Tuning an antibody against the S4 domain of a tyrosine--tRNA ligase

The target was the S4 RNA-binding domain of tyrosine--tRNA ligase from Listeria welshimeri serovar 6b. Its binding site lay mostly on beta strands, bordered by loops and a bit of helix.

Target sequence: VNLVDWLVSLGIEPSKRQAREDVTNGAIYINGERQQNVEKVIDASDRIENKFTIVRRGKKKYFLVSY

Starting antibody Fv: VH: QVQLVQSGAEVKKPGSSVKVSCKASGYIFTIFAMNWVRQAPGQGLEYLGIIVPVFGDTNYNEKFKGRVTITADKSTSTAYMELSSLRSEDTAVYYCARSNMVRINGPIEGFVWGQGTMVTVSS VL: DVVMTQSPLSLPVTLGQPASISCRSSQSLLDMFGNNNLYWFQQRPGQSPRRLIYQVSNRDSGVPDRFSGSGSGTDFTLKISRVEAEDVGVYYCMQDIWMLRTFGQGTKLEIK

Predicted structure:
Amino acid sequence: VNLVDWLVSLGIEPSKRQAREDVTNGAIYINGERQQNVEKVIDASDRIENKFTIVRRGKKKYFLVSY
Amino acid sequence: QVQLVQSGAEVKKPGSSVKVSCKASGYIFTIFAMNWVRQAPGQGLEYLGIIVPVFGDTNYNEKFKGRVTITADKSTSTAYMELSSLRSEDTAVYYCARSNMVRINGPIEGFVWGQGTMVTVSS
Amino acid sequence: DVVMTQSPLSLPVTLGQPASISCRSSQSLLDMFGNNNLYWFQQRPGQSPRRLIYQVSNRDSGVPDRFSGSGSGTDFTLKISRVEAEDVGVYYCMQDIWMLRTFGQGTKLEIK
């Protein structure tokens, strides 16, 4: 799943336009690492213990995604 | 089976610092946040701040600006709270407490508290 | 800063009678997913606090069903339908907006 589409489908981002802007501007972190590639694909390598991904949006918004 | 075990009681002089540890077990340390809360004798709960270990991000209560430092060691699953420039009003039980982030596609897990660490500041 | 205000601060109750504790926040606790991030904790004498209620109305495991929570936005209530001796302690509400937390002042529940 593409990062932008994934963020919108989870409700972390309100729209694809906002999600692309936030990723490009460096406001999105996955498991502690900044992600600025709007074409990134979320896959098994983005999972902690094969079950979780932690997303930071901006400075103070943290989300725990469970699979 | 989730457990938070804190370091032992401390007696400190005014002007010194204290560092309280909180060892976590029974869960994945990096996917939760760790909070620090204190309670002076006969008083209510007072929030000190939080760390998100996977990011190392912290947020502190403005009341303690410049005096509190919260850290975490992911390799030992241990969080620390250091309070400097101690005063007698800092005498309190200090608690660590695990909490979750905004959970997507999963249950809300319990807010788990450590046993507390008494810090006494006296001359 | 989100300020949490509880009332009453002292609540003497006769065994078997209901109890009600109010909590008001200075800002809405509603998040982007439609959840109100208001929590209730109980602290019995000499013990660490424990969570009773998460997100307004959901009881934690092992919490008796005589405890219930309600409210939305800025006004929330914890109710105990029939107070038992083991309910003595201090009750705190807490807000949890984007990892910044604050507690109400606490409500001391006593049996009279």

Every verdict on binding here came from evaluating a predicted structure, so both structures and outcomes were computed, not measured. HC and LC mark the antibody's heavy and light chains, each numbered sequentially. Each variant was built from and compared with the parent, the best design up to that point.

In the starting model, HC V102 and I104 in CDR-H3 made backbone hydrogen bonds with target Y62, L64 and S66, much like an extra strand. CDR-H2 covered target I54, R56 and Y62, CDR-H1 lay against target F52, and CDR-L1 met target F63.

The first variant combined HC I31H, V52M, F55Q and N105V, and it was a large predicted loss. In the parent, HC I31 sat in a hydrophobic patch, HC V52 touched target Y62, HC F55 spanned target Y29, G32, I54, R56 and Y62, and HC N105 was peripheral. The variant could not be placed reliably. Making two buried-looking hydrophobic positions more polar may have hurt, but no edit could be blamed individually.

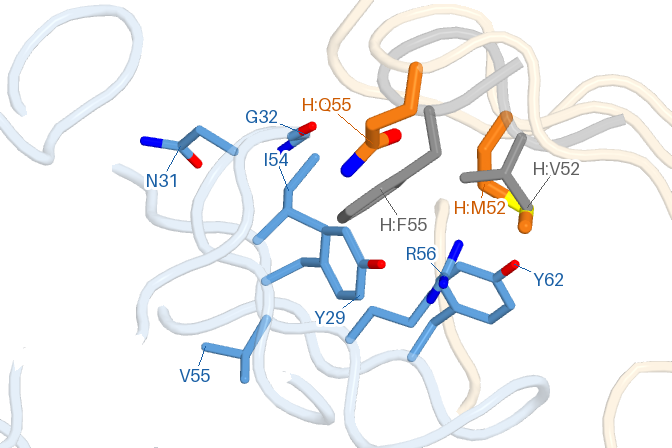
HC F55Q and V52M laid onto the parent's pose near target Y29, I54, R56 and Y62, with old side chains gray, new ones orange and target residues blue. Here and below, any dashes link polar atoms that lie close in one sampled model; the discussion ignores those that don't recur across predictions.

HC D57S gave a predicted loss. The aspartate had formed a salt bridge with target R56 and a hydrogen bond with target Y62. No dependable pose emerged, but serine is shorter and uncharged, so losing the charge pair was a likely cause.

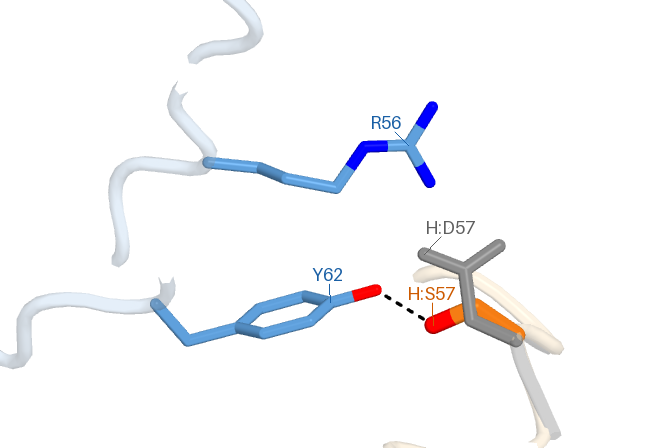
HC D57S beside target R56 and Y62.

At the same position, HC D57W brought a large predicted loss, again with an uncertain binding mode. Like serine, tryptophan cannot form the salt bridge to target R56. Its bulk may also have crowded the space beside target Y62, which would account for the steeper fall.

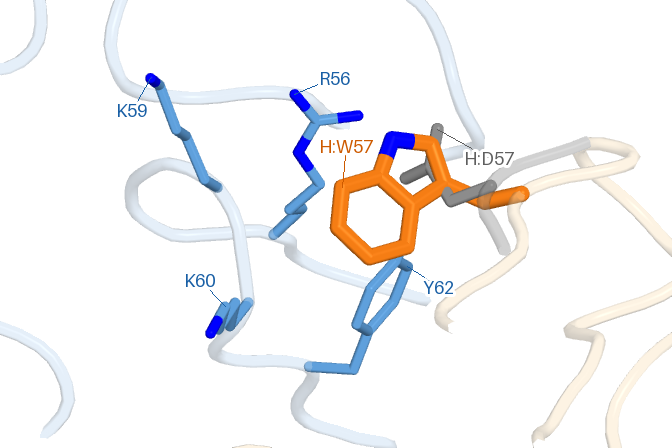
HC D57W near target R56, K59, K60 and Y62.

Together, HC I28L, F55I, N59R and R103A produced a predicted loss. HC I28 had rested on target E49 and F52, HC N59 had grazed target K60, and HC R103 had touched target L64 and hydrogen bonded to S66. Removing the broad ring of HC F55 was a plausible cost, though with four edits and no trustworthy pose, the cause stayed open.

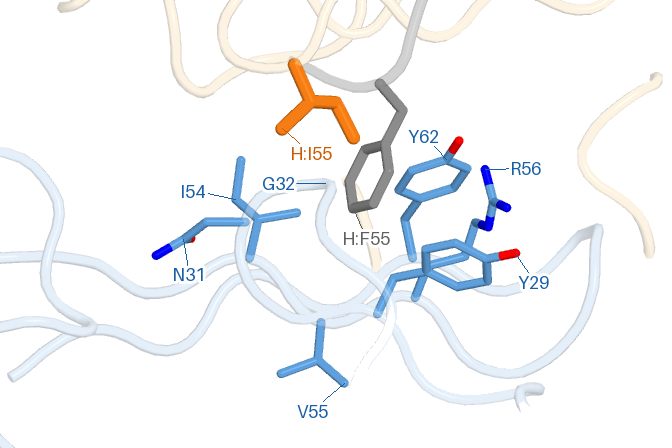
HC F55I among target Y29, G32, I54, R56 and Y62.

HC I31L left predicted binding about unchanged. Leucine, equally large and hydrophobic, reached the same target residues: I48, F52, I54 and L64. Some contacts elsewhere lapsed at no evident cost, including the hydrogen bond from HC R103 to target S66. The edit was not kept.

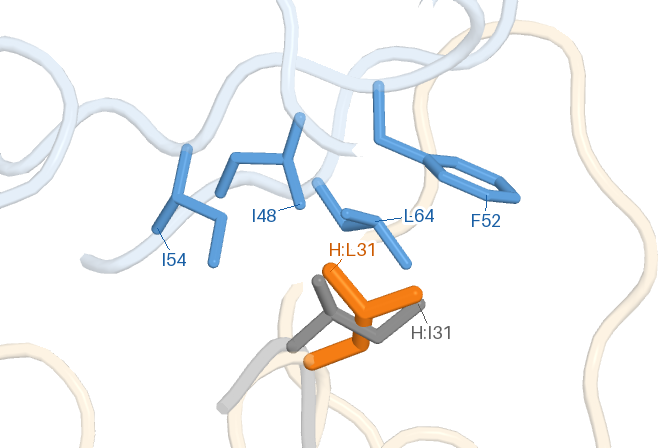
HC I31L with target I48, F52, I54 and L64.

With HC G106Y, the prediction held level. Tyrosine leaned on target S66, which glycine had only skimmed, while HC R103 lost its hydrogen bond to that serine. The added contact brought no net benefit, and the starting design remained the parent.

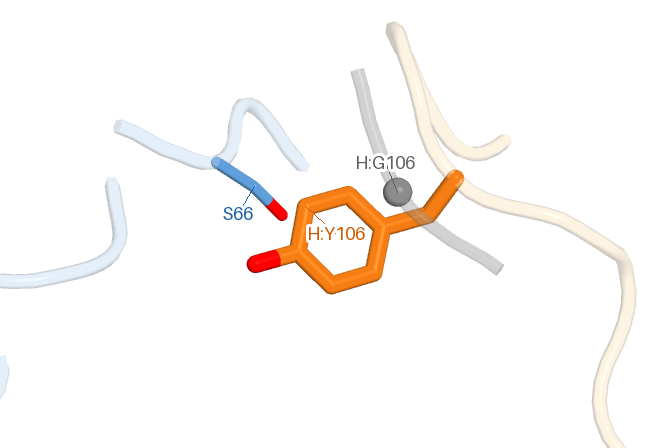
HC G106Y next to target S66.

HC V54M delivered a large predicted gain. Valine had touched target N31 and I54, and methionine kept both while extending to G32. A longer, flexible side chain probably fitted this junction of strand and loop better than a short, branched one. Elsewhere, HC D57 settled against target R56 and HC M101 against target F63, while HC I31 lost target I48 and I54 and LC M32 lost target I12. This variant became the parent.

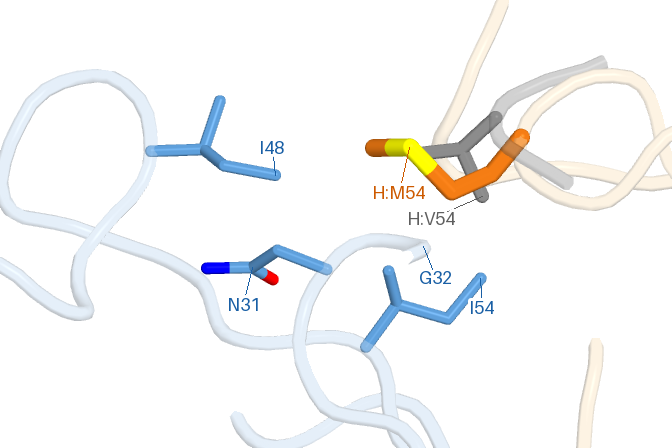
HC V54M with target N31, G32, I48 and I54.

Combining HC I31T, N105I and G106A with LC F33G led to a large predicted loss. HC I31 had contacted target F52 and L64, LC F33 had covered target G11 and F63, and the two CDR-H3 residues had scarcely reached the target. Lost hydrophobic surface or a reshaped CDR-H3 could have been responsible, but there was no reliable complex to inspect.

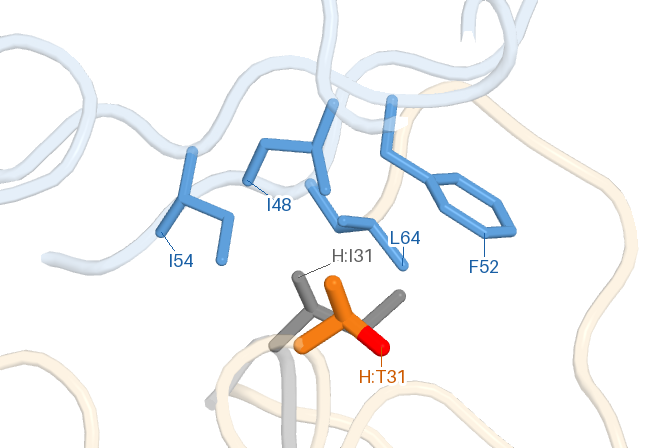
HC I31T near target I48, F52, I54 and L64.

A variant carrying HC V52I, R103Y and I104V plus LC F33Q came out as a predicted loss. HC I52 still met target Y62, but HC Y103 only brushed target L64 and lacked arginine's hydrogen bond to S66, and LC Q33 hardly reached target F63. HC V104 touched target F63 and L64, giving up isoleucine's contacts with L10, I12 and V65 and its backbone bonds to L64 and S66. HC N105 gained a hydrogen bond to the target S66 backbone. The pattern suggested fraying of the strand-like pairing, although no edit was isolated.

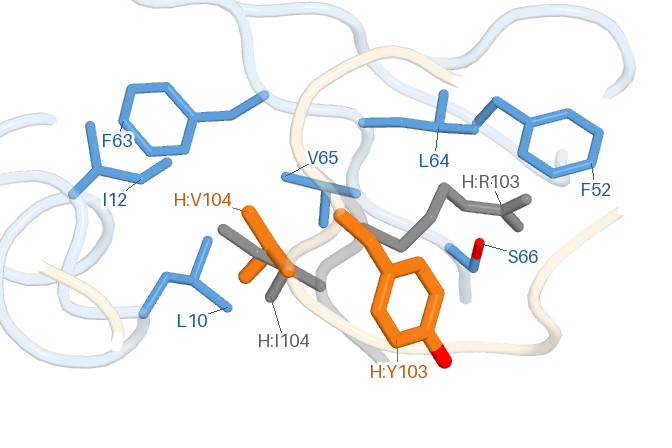
HC I104V and R103Y with target L10, I12, F63, L64, V65 and S66.

LC F33R was neutral in the prediction and was not retained. The ring's contacts with target G11 and F63 gave way to glancing ones with L10 and G11, and LC W98 slipped off target K61. An aromatic residue apparently was not essential here.

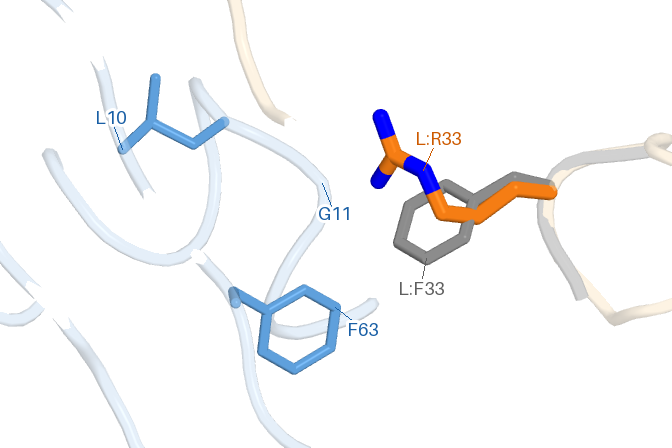
LC F33R near target L10, G11 and F63.

HC A33F yielded a predicted gain. Alanine had made no consistent contact, whereas phenylalanine reached target Y62, plausibly enclosing that ring more fully alongside HC V52, F55 and M101. Neighbors shifted too: HC I31 and M54 picked up target I48 and HC F55 picked up target N31, while the contacts gained with HC V54M receded. The new parent carried both HC A33F and V54M.

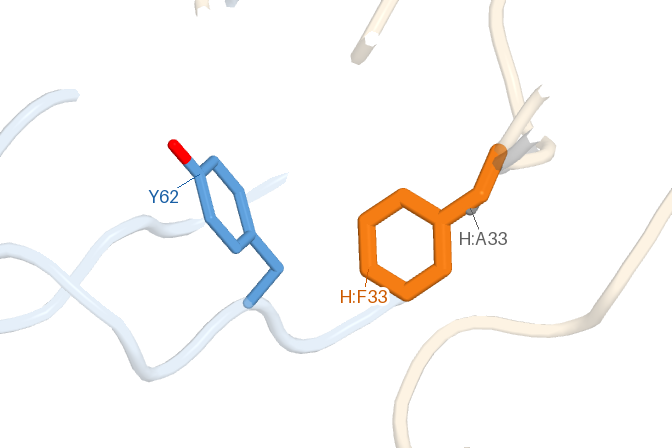
HC A33F beside target Y62.

HC V102I made no appreciable predicted difference. Isoleucine preserved the backbone bonds to target Y62 and L64 and the contact with F63, though LC F33 lost target G11. Both valine and isoleucine favor extended strands, which may explain the tolerance. The parent stayed as it was.

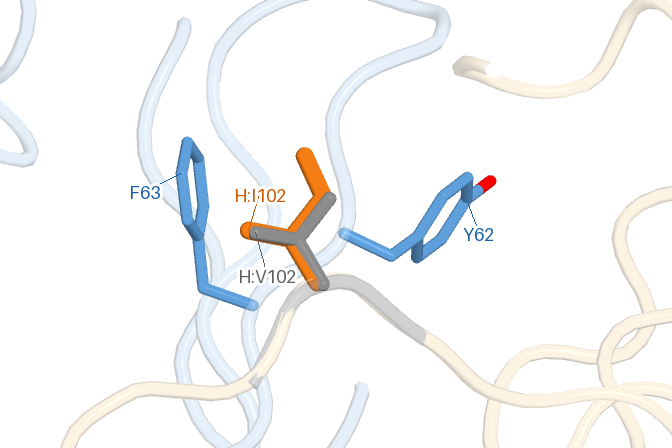
HC V102I with target Y62 and F63.

For LC W98D, the result was neither a predicted gain nor a loss. In this parent the tryptophan only grazed target K60, and aspartate did the same. Placing an acid near that lysine produced no salt bridge, and the edit was dropped.

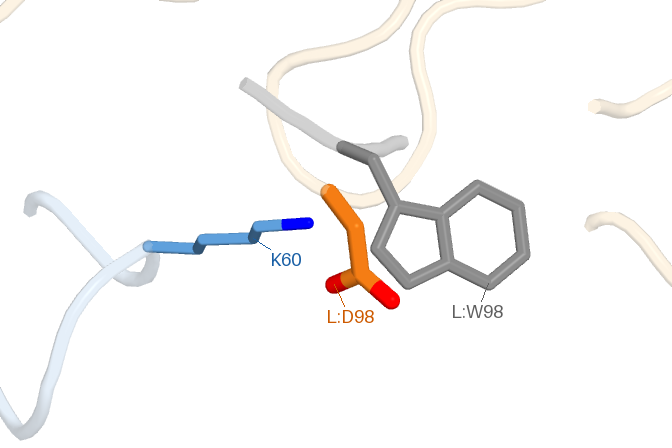
LC W98D near target K60.

HC I31T on its own was a predicted tie, leaving the parent in place. Threonine held on to target F52 and L64 but let go of I48. A smaller, partly polar residue was therefore acceptable, at least with HC F33 present, even though this edit had appeared in an earlier losing combination.

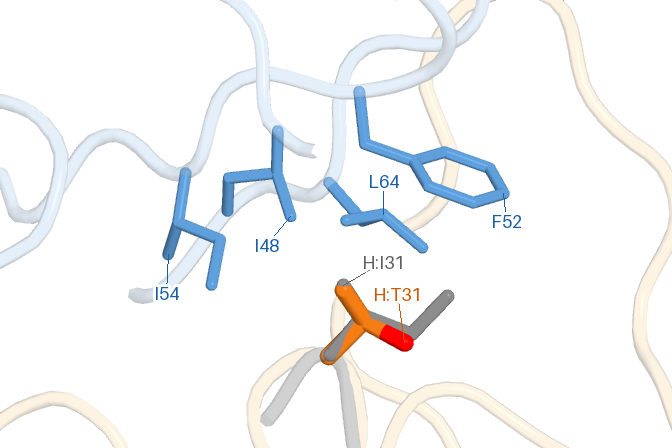
HC I31T alongside target I48, F52, I54 and L64.

The set HC T30I, V52K, D57I and N105W resulted in a large predicted loss, with no well-defined pose. HC T30 and N105 had been marginal, while HC V52 and D57 had both engaged target Y62. Removing the acid paired with target R56 while adding a positive charge nearby was probably unfavorable, though the other edits may have contributed.

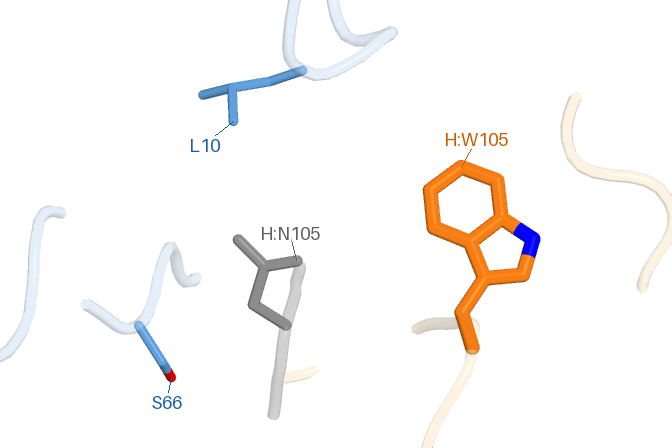
HC N105W laid onto the parent's pose near target L10 and S66.

Predicted binding stayed flat with HC G110P, and the parent was unchanged. Neither residue made steady contact with the target. Proline restricts the backbone far more than glycine, so this part of CDR-H3 seemed to tolerate stiffening.

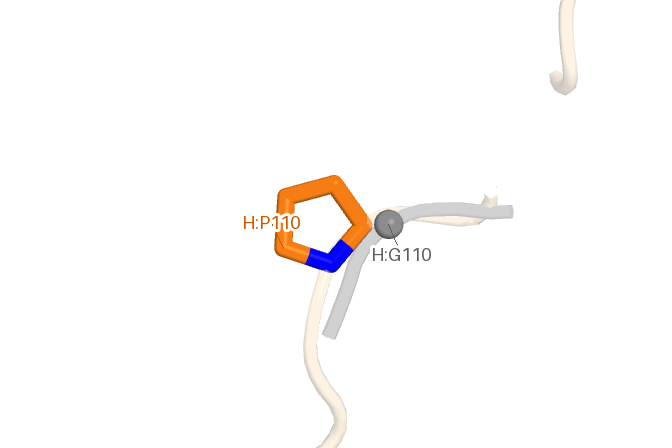
HC G110P, with no target residue close enough to be drawn.

Joining HC I31T, V102I, G110P and F111E gave a predicted gain, and all four were kept. HC T31 retained target F52 and L64 but not I48, HC I102 preserved the backbone pairing, and LC M32 gained target K61. HC positions 110 and 111 had no stable target contact before or after. The first three edits had each been neutral alone and HC F111E was never tried separately, so either it or the combination could have been responsible. The contacts did not clearly explain the result.

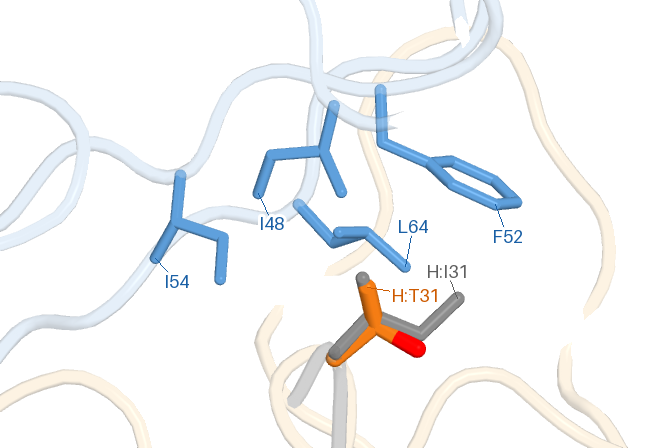
HC I31T with target I48, F52, I54 and L64.

That variant was the best overall, a large predicted gain over the start with a confidently modelled interface. It carried HC I31T, A33F, V54M, V102I, G110P and F111E, with the LC unchanged.

Final design: VH: QVQLVQSGAEVKKPGSSVKVSCKASGYIFTTFFMNWVRQAPGQGLEYLGIIVPMFGDTNYNEKFKGRVTITADKSTSTAYMELSSLRSEDTAVYYCARSNMIRINGPIEPEVWGQGTMVTVSS VL: DVVMTQSPLSLPVTLGQPASISCRSSQSLLDMFGNNNLYWFQQRPGQSPRRLIYQVSNRDSGVPDRFSGSGSGTDFTLKISRVEAEDVGVYYCMQDIWMLRTFGQGTKLEIK

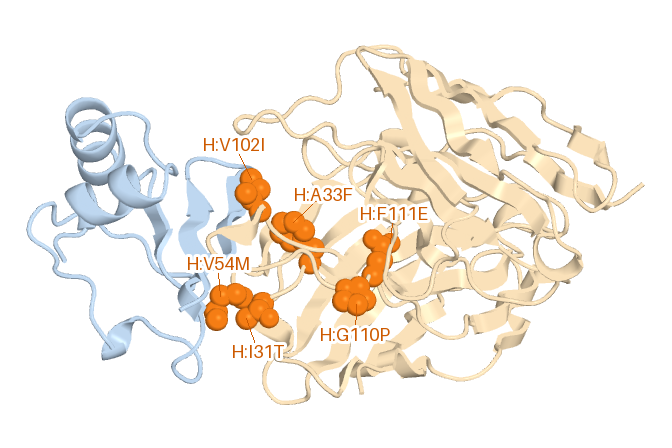
The whole final complex, with the target pale blue, the binder pale orange and side chains that differ from the start as orange spheres.

Against this target, the predictions favored a CDR-H3 paired with the backbone of target Y62, L64 and S66, using valine or isoleucine at HC 102 and isoleucine at HC 104. They also favored a hydrophobic cover over target I54 and Y62, with phenylalanine at HC 33 and methionine at HC 54 joining HC V52, F55 and M101. Aspartate at HC 57 supplied the charge partner for target R56. HC 31 accepted isoleucine, leucine or threonine against target F52 and L64, and LC 33 and 98 each tolerated a charged residue.

The clearest thing to avoid was replacing HC D57, since every variant that did so was a predicted loss. Changes to HC V52, F55, I104 and the more peripheral N105 also appeared only in predicted losses, but always alongside other edits, so the case for preserving each of them was less direct.